Biochemist: One lysine of human DDX59, a probable ATP-dependent RNA helicase, is modelled with three hydrogen bonds to this nanobody's CDR3 backbone.

The target sequence is: NVRQIILWVEDPAKKKKLFEILNDKKLFKPPVLVFVDCKLGADLLSEAVQKITGLKSISIHSEKSQIERKNILKGLLEGDYEVVVSTGVLGRGLDLISVRLVVNFDMPSSMDEYVHQIGRVGRLGQNGTAITFINNNSKRLFWDIAKRVKPTGSILPPQLLNSP

The starting nanobody is: QVQLQESGGGLVQPGSSLRLSCAASGFTFDENAMHWVRQAPGKGPEWVSSIRGSGGDTNYATSVKGRFSISRDNPSKTLYLQMNSLRPEDSAVYYCARWGYDSRHYELSGFDYRGQGTQVTVSS

In silico complex, binder last:
């Protein structure tokens, strides 16, 4: 069972919003999976999370070796990391991960990817939350996002609803 | 506006103890890991210790581990450094610090230590 929250966040404000989420005792239930759209961004944001908040954070993406990615995913499940920042292209292995909070720091490029990423949240009997940051960079997906999220009862940003 | 005000330094003999304080304002204190950094004359800055925003997970430079203890009181927005068994090589200006960030998408802007520091001098 997944609560899908869509927040309107311009790129310069995304870090601040993420840190607010990670400090919110009601939302932050480690481990947390944060999705970004590029490999360098995953490395940089993971470092920023660790240095700003002090949480144990690491990045995972395709330039990590298969062994390295497997060990990081194992460490995530064993509590060695509180936050993992990942690109969306690491699908294999990630399908087996269940966490209570996902943050799409960058909106995925397709609805298939969105569904896959939020599917990391919640399993039988476990509640979870997926928070997605959206702005005009993802304008092509506004209709699809609204169509998926509106039936869940979540309030959508007016900037998304009022987009031409 | 971020403000950090260090206090509690002084001139002491080797083996003495001091407790440093850092009063913080202008940012959400409990969201930020805090650090102590020191700088001796003619040397670059040296990281000393850090503590997670919620309090807990602490880290220390090997040169001070076992002698210094970092702590914080989030309601009063105050960071502390208890310094025991002080040595002459601990003499420095001590600053509290946090990592800054700016409007860049993923990146940090660097250490943000905006107080004047507090002088610790350990001399026989």
């Amino acid at each position: 069972n997944v609560r899908q929250i869509i927040l309107w966040v311009e790129d310069p404000a995304k870090k601040k919003k993420l840190f607010e989420i990670l400090n919110d005792k009601k939302l932050f239930k480690p481990p947390v999976l944060v999705f970004v759209d590029c490999k360098l961004g995953a490395d940089l944001l993971s470092e920023a999370v660790q240095k700003i908040t002090g949480l144990k954070s690491i990045s995972i993406h395709s330039e990590k070796s298969q062994i390295e990615r497997k060990n990081i995913l194992k460490g995530l499940l064993e509590g060695d990391y509180e936050v993992v920042v990942s690109t969306g292209v690491l699908g294999r292995g990630l399908d087996l991960i269940s966490v209570r909070l996902v943050v799409n720091f960058d909106m995925p490029s397709s609805m298939d990817e969105y569904v896959h990423q939020i599917g990391r949240v919640g399993r039988l009997g476990q509640n979870g939350t997926a928070i997605t940051f959206i702005n005009n960079n993802s304008k092509r997906l506004f209709w699809d996002i609204a169509k998926r999220v509106k039936p869940t009862g979540s309030i959508l940003p007016p900037q998304l609803l009022n987009s031409p | 506006q971020v403000q950090l005000q260090e206090s509690g330094g002084g001139l002491v003999q080797p083996g003495s103890s001091l407790r440093l304080s850092c009063a913080a304002s202008g940012f959400t204190f409990d969201e930020n890991a805090m650090h102590w950094v020191r700088q001796a004359p003619g040397k670059g800055p040296e990281w000393v210790s850090s503590i997670r925003g919620s309090g807990g997970d602490t880290n220390y430079a090997t040169s001070v581990k076992g002698r210094f203890s970092i702590s914080r009181d989030n309601p009063s927005k105050t960071l502390y450094l208890q310094m025991n068994s002080l040595r002459p090589e601990d003499s420095a200006v001590y600053y509290c610090a946090r990592w800054g960030y700016d409007s860049r998408h993923y990146e940090l802007s660097g250490f943000d230590y905006r107080g004047q520091g507090t002088q610790v001098t350990v001399s026989s």

Structural biologist: That is target K15, numbering each chain sequentially rather than by an antibody scheme. All the structures and binding effects we discuss are computed, not measured.

Biochemist: Binder G53 makes a backbone hydrogen bond with target T53, while binder H105 touches target D11 and F105 and hydrogen-bonds to D106. Would G53H/H105F be preferred over the start?

Structural biologist: No, the start is predicted to bind better. This design cannot be placed reliably. Histidine may crowd the backbone pairing, and phenylalanine cannot keep the side-chain hydrogen bond, but either mutation could be responsible.

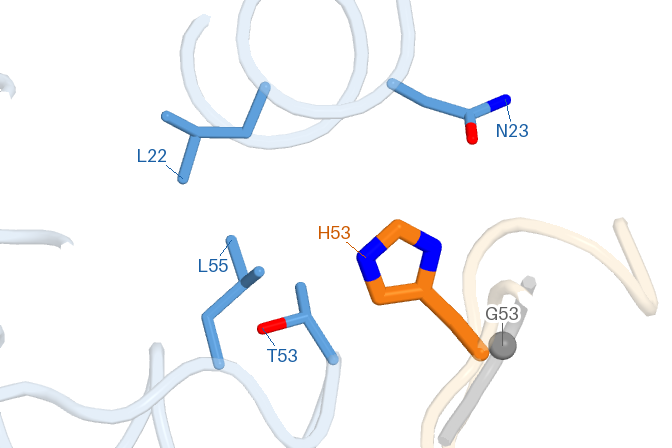
G53H beside target L22, N23, T53 and L55, with the old side chain gray, the new one orange and target residues blue. The close-ups each come from a single predicted structure, whose polar contacts are dashed; a bond that most other predictions lack is treated as absent in the text.

Biochemist: Binder E31 rests against target N23, and binder W99 against target K51. Say we engineer in E31G/W99K. Gain, loss, or no real change?

Structural biologist: A large predicted loss, with no dependable geometry. Glycine removes a contacting side chain, and lysine may be repelled by target K51, though I cannot separate the two.

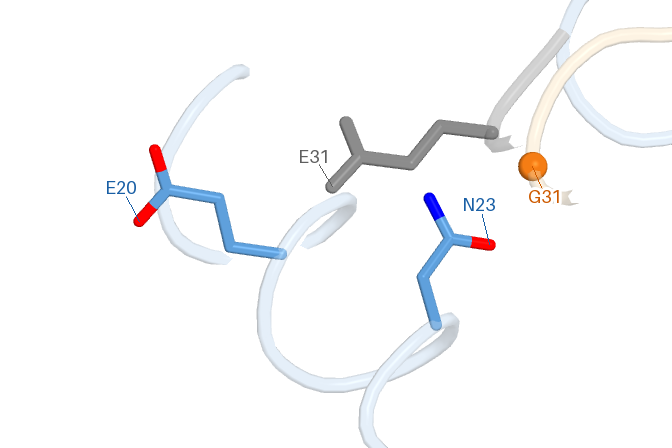
E31G near target E20 and N23.

Biochemist: At those same two contacts, what does E31D/W99Y do to the strength of the complex?

Structural biologist: It is predicted to strengthen it, making this the running best. Both residues keep their partners, while binder A33 gains contact with target T53 and binder D102 forms a salt bridge with target K15. Smaller side chains of similar chemistry may seat the loops better, but neither earns the credit alone.

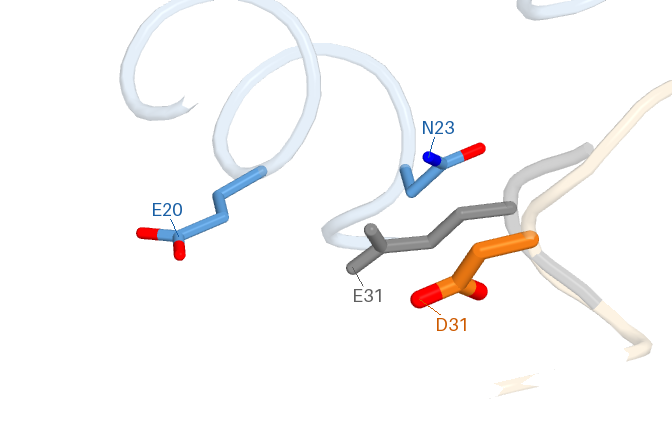
E31D near target E20 and N23.

Biochemist: Binder D31 now touches target N23, and R52 in CDR2 lies against target G54 and salt-bridges to E82. Would you expect D31E/R52E to loosen the hold?

Structural biologist: Yes, the predicted hold is far looser, and the placement is uncertain. Glutamate facing target E82 could turn attraction into repulsion, though D31E may contribute.

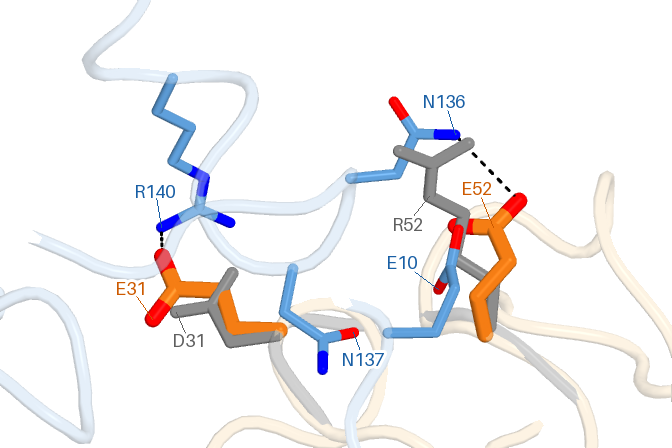
D31E/R52E, with the old binder overlaid on the new pose, near target E10, N136, N137 and R140.

Biochemist: Binder H105 still meets target D11, F105 and D106. How would D31E/H105N change the interaction?

Structural biologist: It would weaken it greatly, by the predictions, leaving no trustworthy contacts. Asparagine can hydrogen-bond, but the ring may be missed. That effect is entangled with D31E.

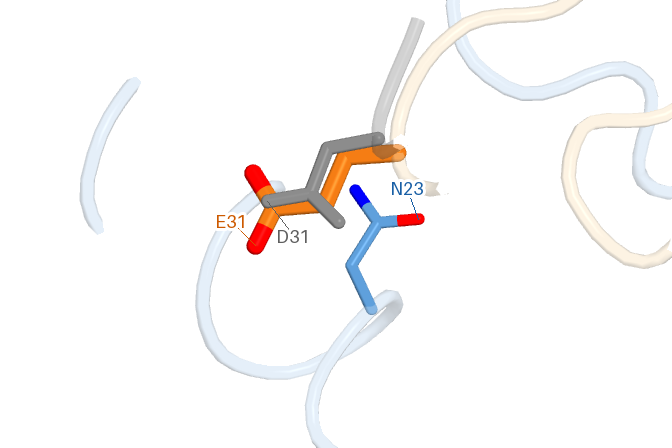
D31E beside target N23.

Biochemist: Binder S103 only grazes target P12. Would D31E/S103I be preferred over the running best?

Structural biologist: No, the running best is predicted to bind far better. The new arrangement is unresolved, and so light an original contact does not explain the drop.

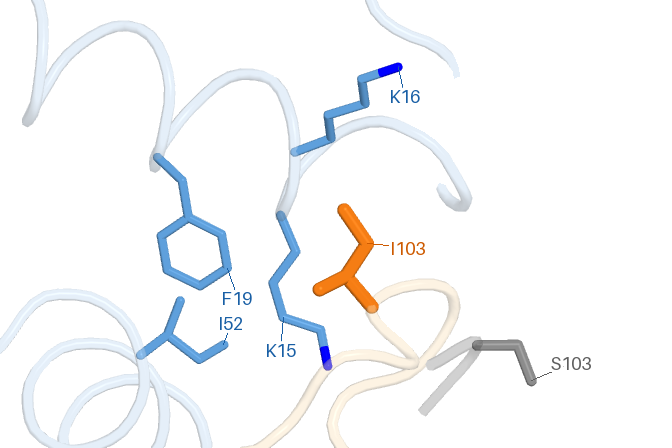
S103I, with the old binder overlaid on the new pose, near target K15, K16, F19 and I52.

Biochemist: Say we introduce D31E/R52Q, giving target E82 a neutral partner in place of arginine. Gain, loss, or no real change?

Structural biologist: A large computed loss, without a reliable structure. Both replacements for binder R52 remove the charge its salt bridge needs, a plausible shared cause, but both come with D31E.

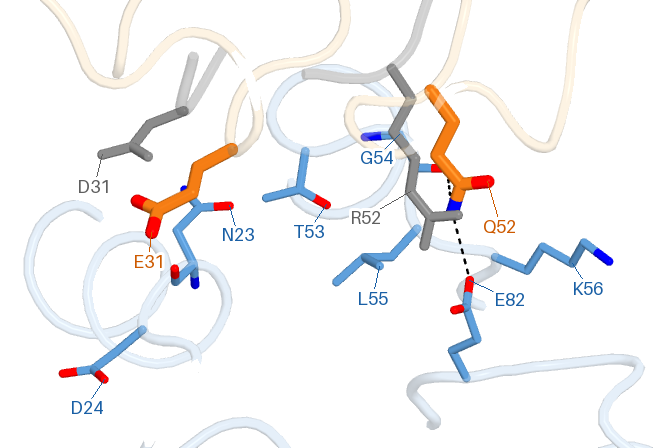
D31E/R52Q among target N23, T53, G54, K56 and E82.

Biochemist: What does D31E/H105E do to the complex, replacing the histidine that hydrogen-bonds to target D106?

Structural biologist: It sharply weakens predicted binding, and no clear placement emerges. An acid probably suits the neighborhood of target D11 and D106 poorly. Still, every design carrying D31E fares far worse, so that shared mutation could account for much of the damage.

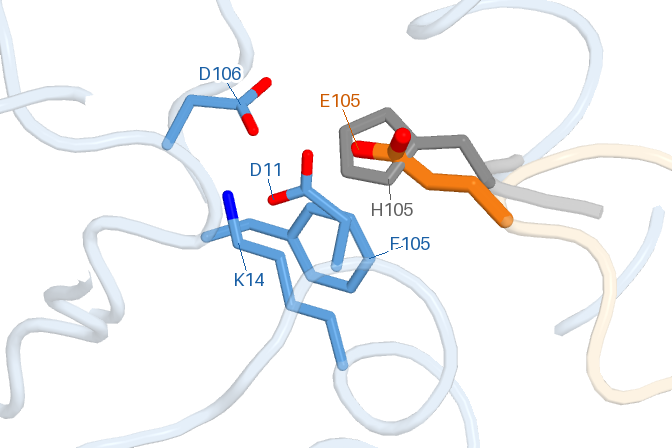
H105E beside target D11, K14, F105 and D106.

Biochemist: N32 in CDR1 just brushes target I52. Would you expect N32Y to loosen the hold?

Structural biologist: No, it tightens the modelled hold, and N32Y joins E31D/W99Y in the running best. The tyrosine settles against target I52, probably covering that hydrophobic side chain better than a small amide can.

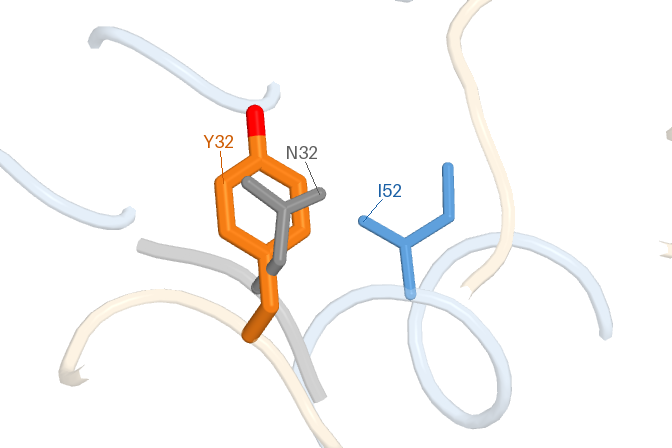
N32Y beside target I52.

Biochemist: Binder R104 hydrogen-bonds to target K15 through its backbone. How would R104E change the interaction?

Structural biologist: It is predicted to weaken it. The nanobody shifts, and the glutamate merely skims target L44. Binder positions 102 and 104 lose their backbone bonds to target K15, which seems to outweigh new CDR1 contacts with target F19. An acid near a lysine does not guarantee a salt bridge.

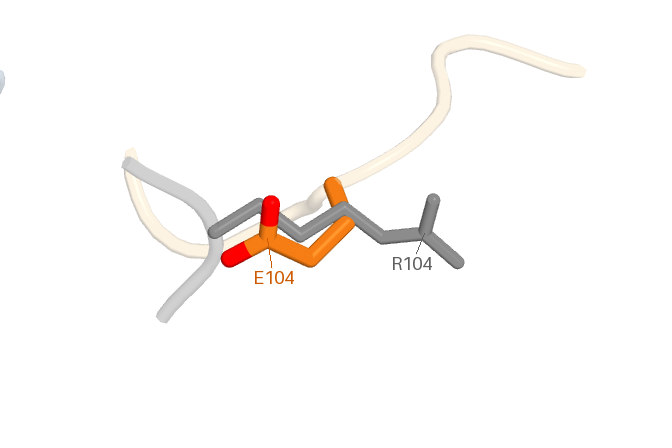
R104E, with the old binder overlaid on the new pose and no target residue near enough to draw.

Biochemist: At that same backbone contact, would R104G be preferred over the running best?

Structural biologist: Yes, it is predicted to bind better, and it carries forward. Glycine keeps the bond to target K15, and binder Y101 and S103 gain backbone bonds to that lysine as binder D102 loses its own. Glycine's flexibility probably helps the loop curl around the charged amino group.

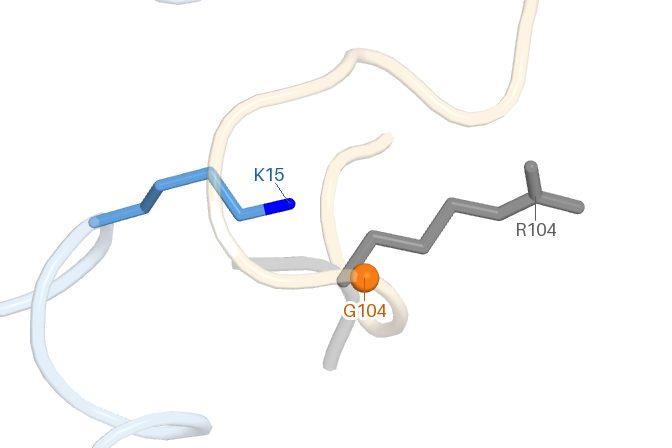
R104G beside target K15.

Biochemist: Binder G100 makes only glancing contact with target I52. Say we engineer in G100Y. Gain, loss, or no real change?

Structural biologist: A predicted loss. The tyrosine hardly reaches target I52 either. Binder D102 regains its backbone bond to target K15, but binder Y101 loses one, and binder H35 loses its bond to the backbone of target K51. The bulk seems to disturb neighbors without adding packing.

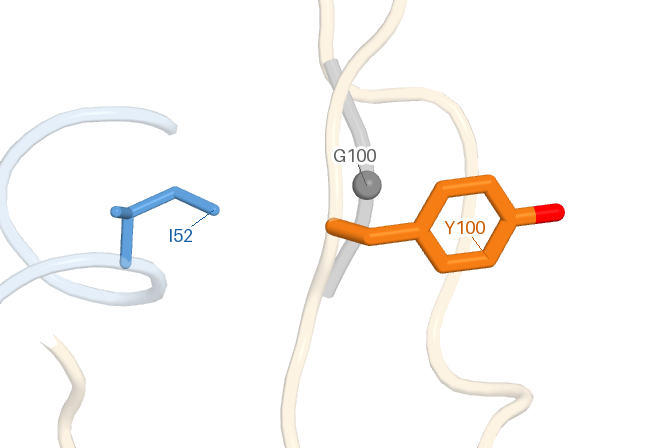
G100Y beside target I52.

Biochemist: Binder L108 nestles against target A48, K51 and I52. What does L108W do to the strength of the complex?

Structural biologist: It weakens it in the predictions. Tryptophan spreads onto target L44 and E47 but leaves I52. Hydrogen bonds from binder H35 and G53 disappear, although binder R52 gains one to target G54. The larger ring may prevent close seating.

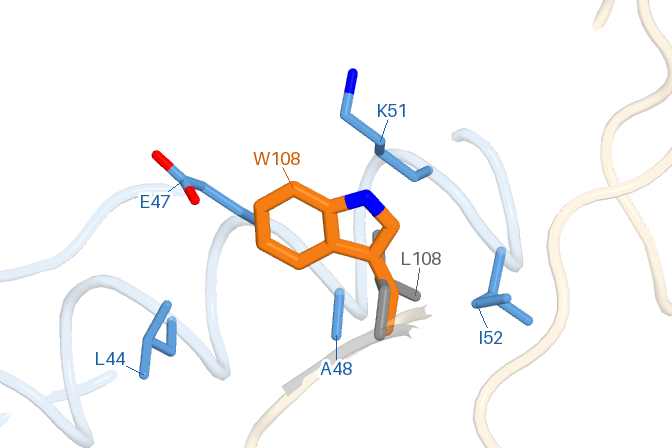
L108W among target L44, E47, A48, K51 and I52.

Biochemist: Binder A33 pairs backbones with target I52 and touches T53. Would you expect A33N/L108Y, which also replaces that leucine, to loosen the hold?

Structural biologist: Yes, the computed hold is much looser, with no convincing fit. Both mutations enlarge residues close to target I52, so crowding is plausible at either position.

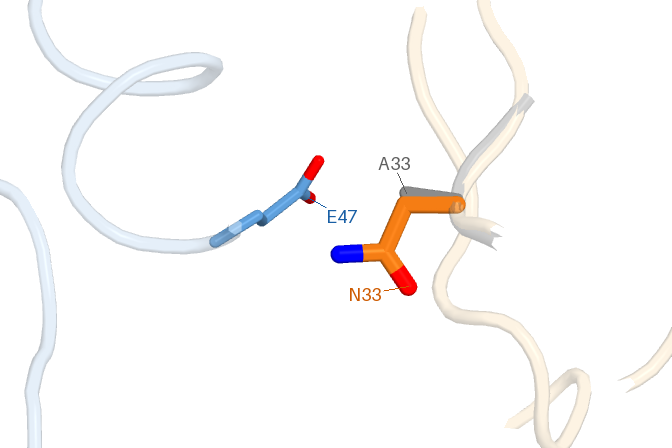
A33N, with the old binder overlaid on the new pose, near target E47.

Biochemist: Which design is best overall?

Structural biologist: E31D/N32Y/W99Y/R104G, which has a confidently modelled interface and is predicted to bind far better than the start.

Its sequence is: QVQLQESGGGLVQPGSSLRLSCAASGFTFDDYAMHWVRQAPGKGPEWVSSIRGSGGDTNYATSVKGRFSISRDNPSKTLYLQMNSLRPEDSAVYYCARYGYDSGHYELSGFDYRGQGTQVTVSS

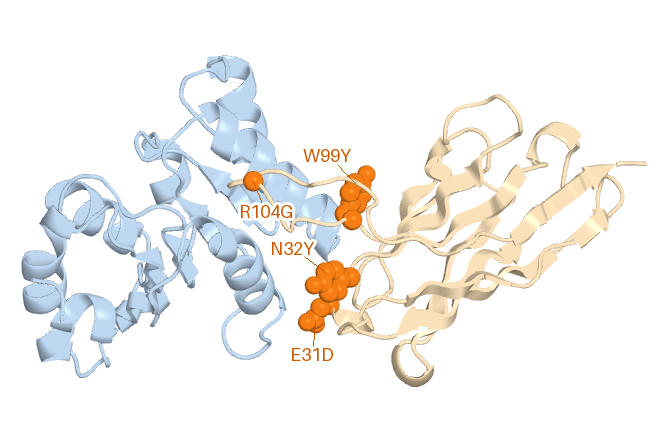
The whole final complex, with the target pale blue, the binder pale orange and side chains that differ from the start as orange spheres.

Biochemist: So what does this target want from a binder?

Structural biologist: The predictions favor a CDR3 that offers its backbone to target K15, helped by glycine at binder position 104. They also favor surrounding target I52 with binder Y32, Y99, Y101 and L108, while small binder residues A33 and G53 pair with the target backbone. Binder D31 and Y99 are supported as a pair.

Binder Y106, never varied, covers a patch including target V36, L44 and L45. Keeping binder R52 opposite target E82, and binder H105 beside target D106, looks sensible, though that evidence comes only from double mutations. The predictions disfavor bulky rings at binder positions 100 and 108, glutamate at 104 and, less certainly, like charges facing target K51, E82 or D106.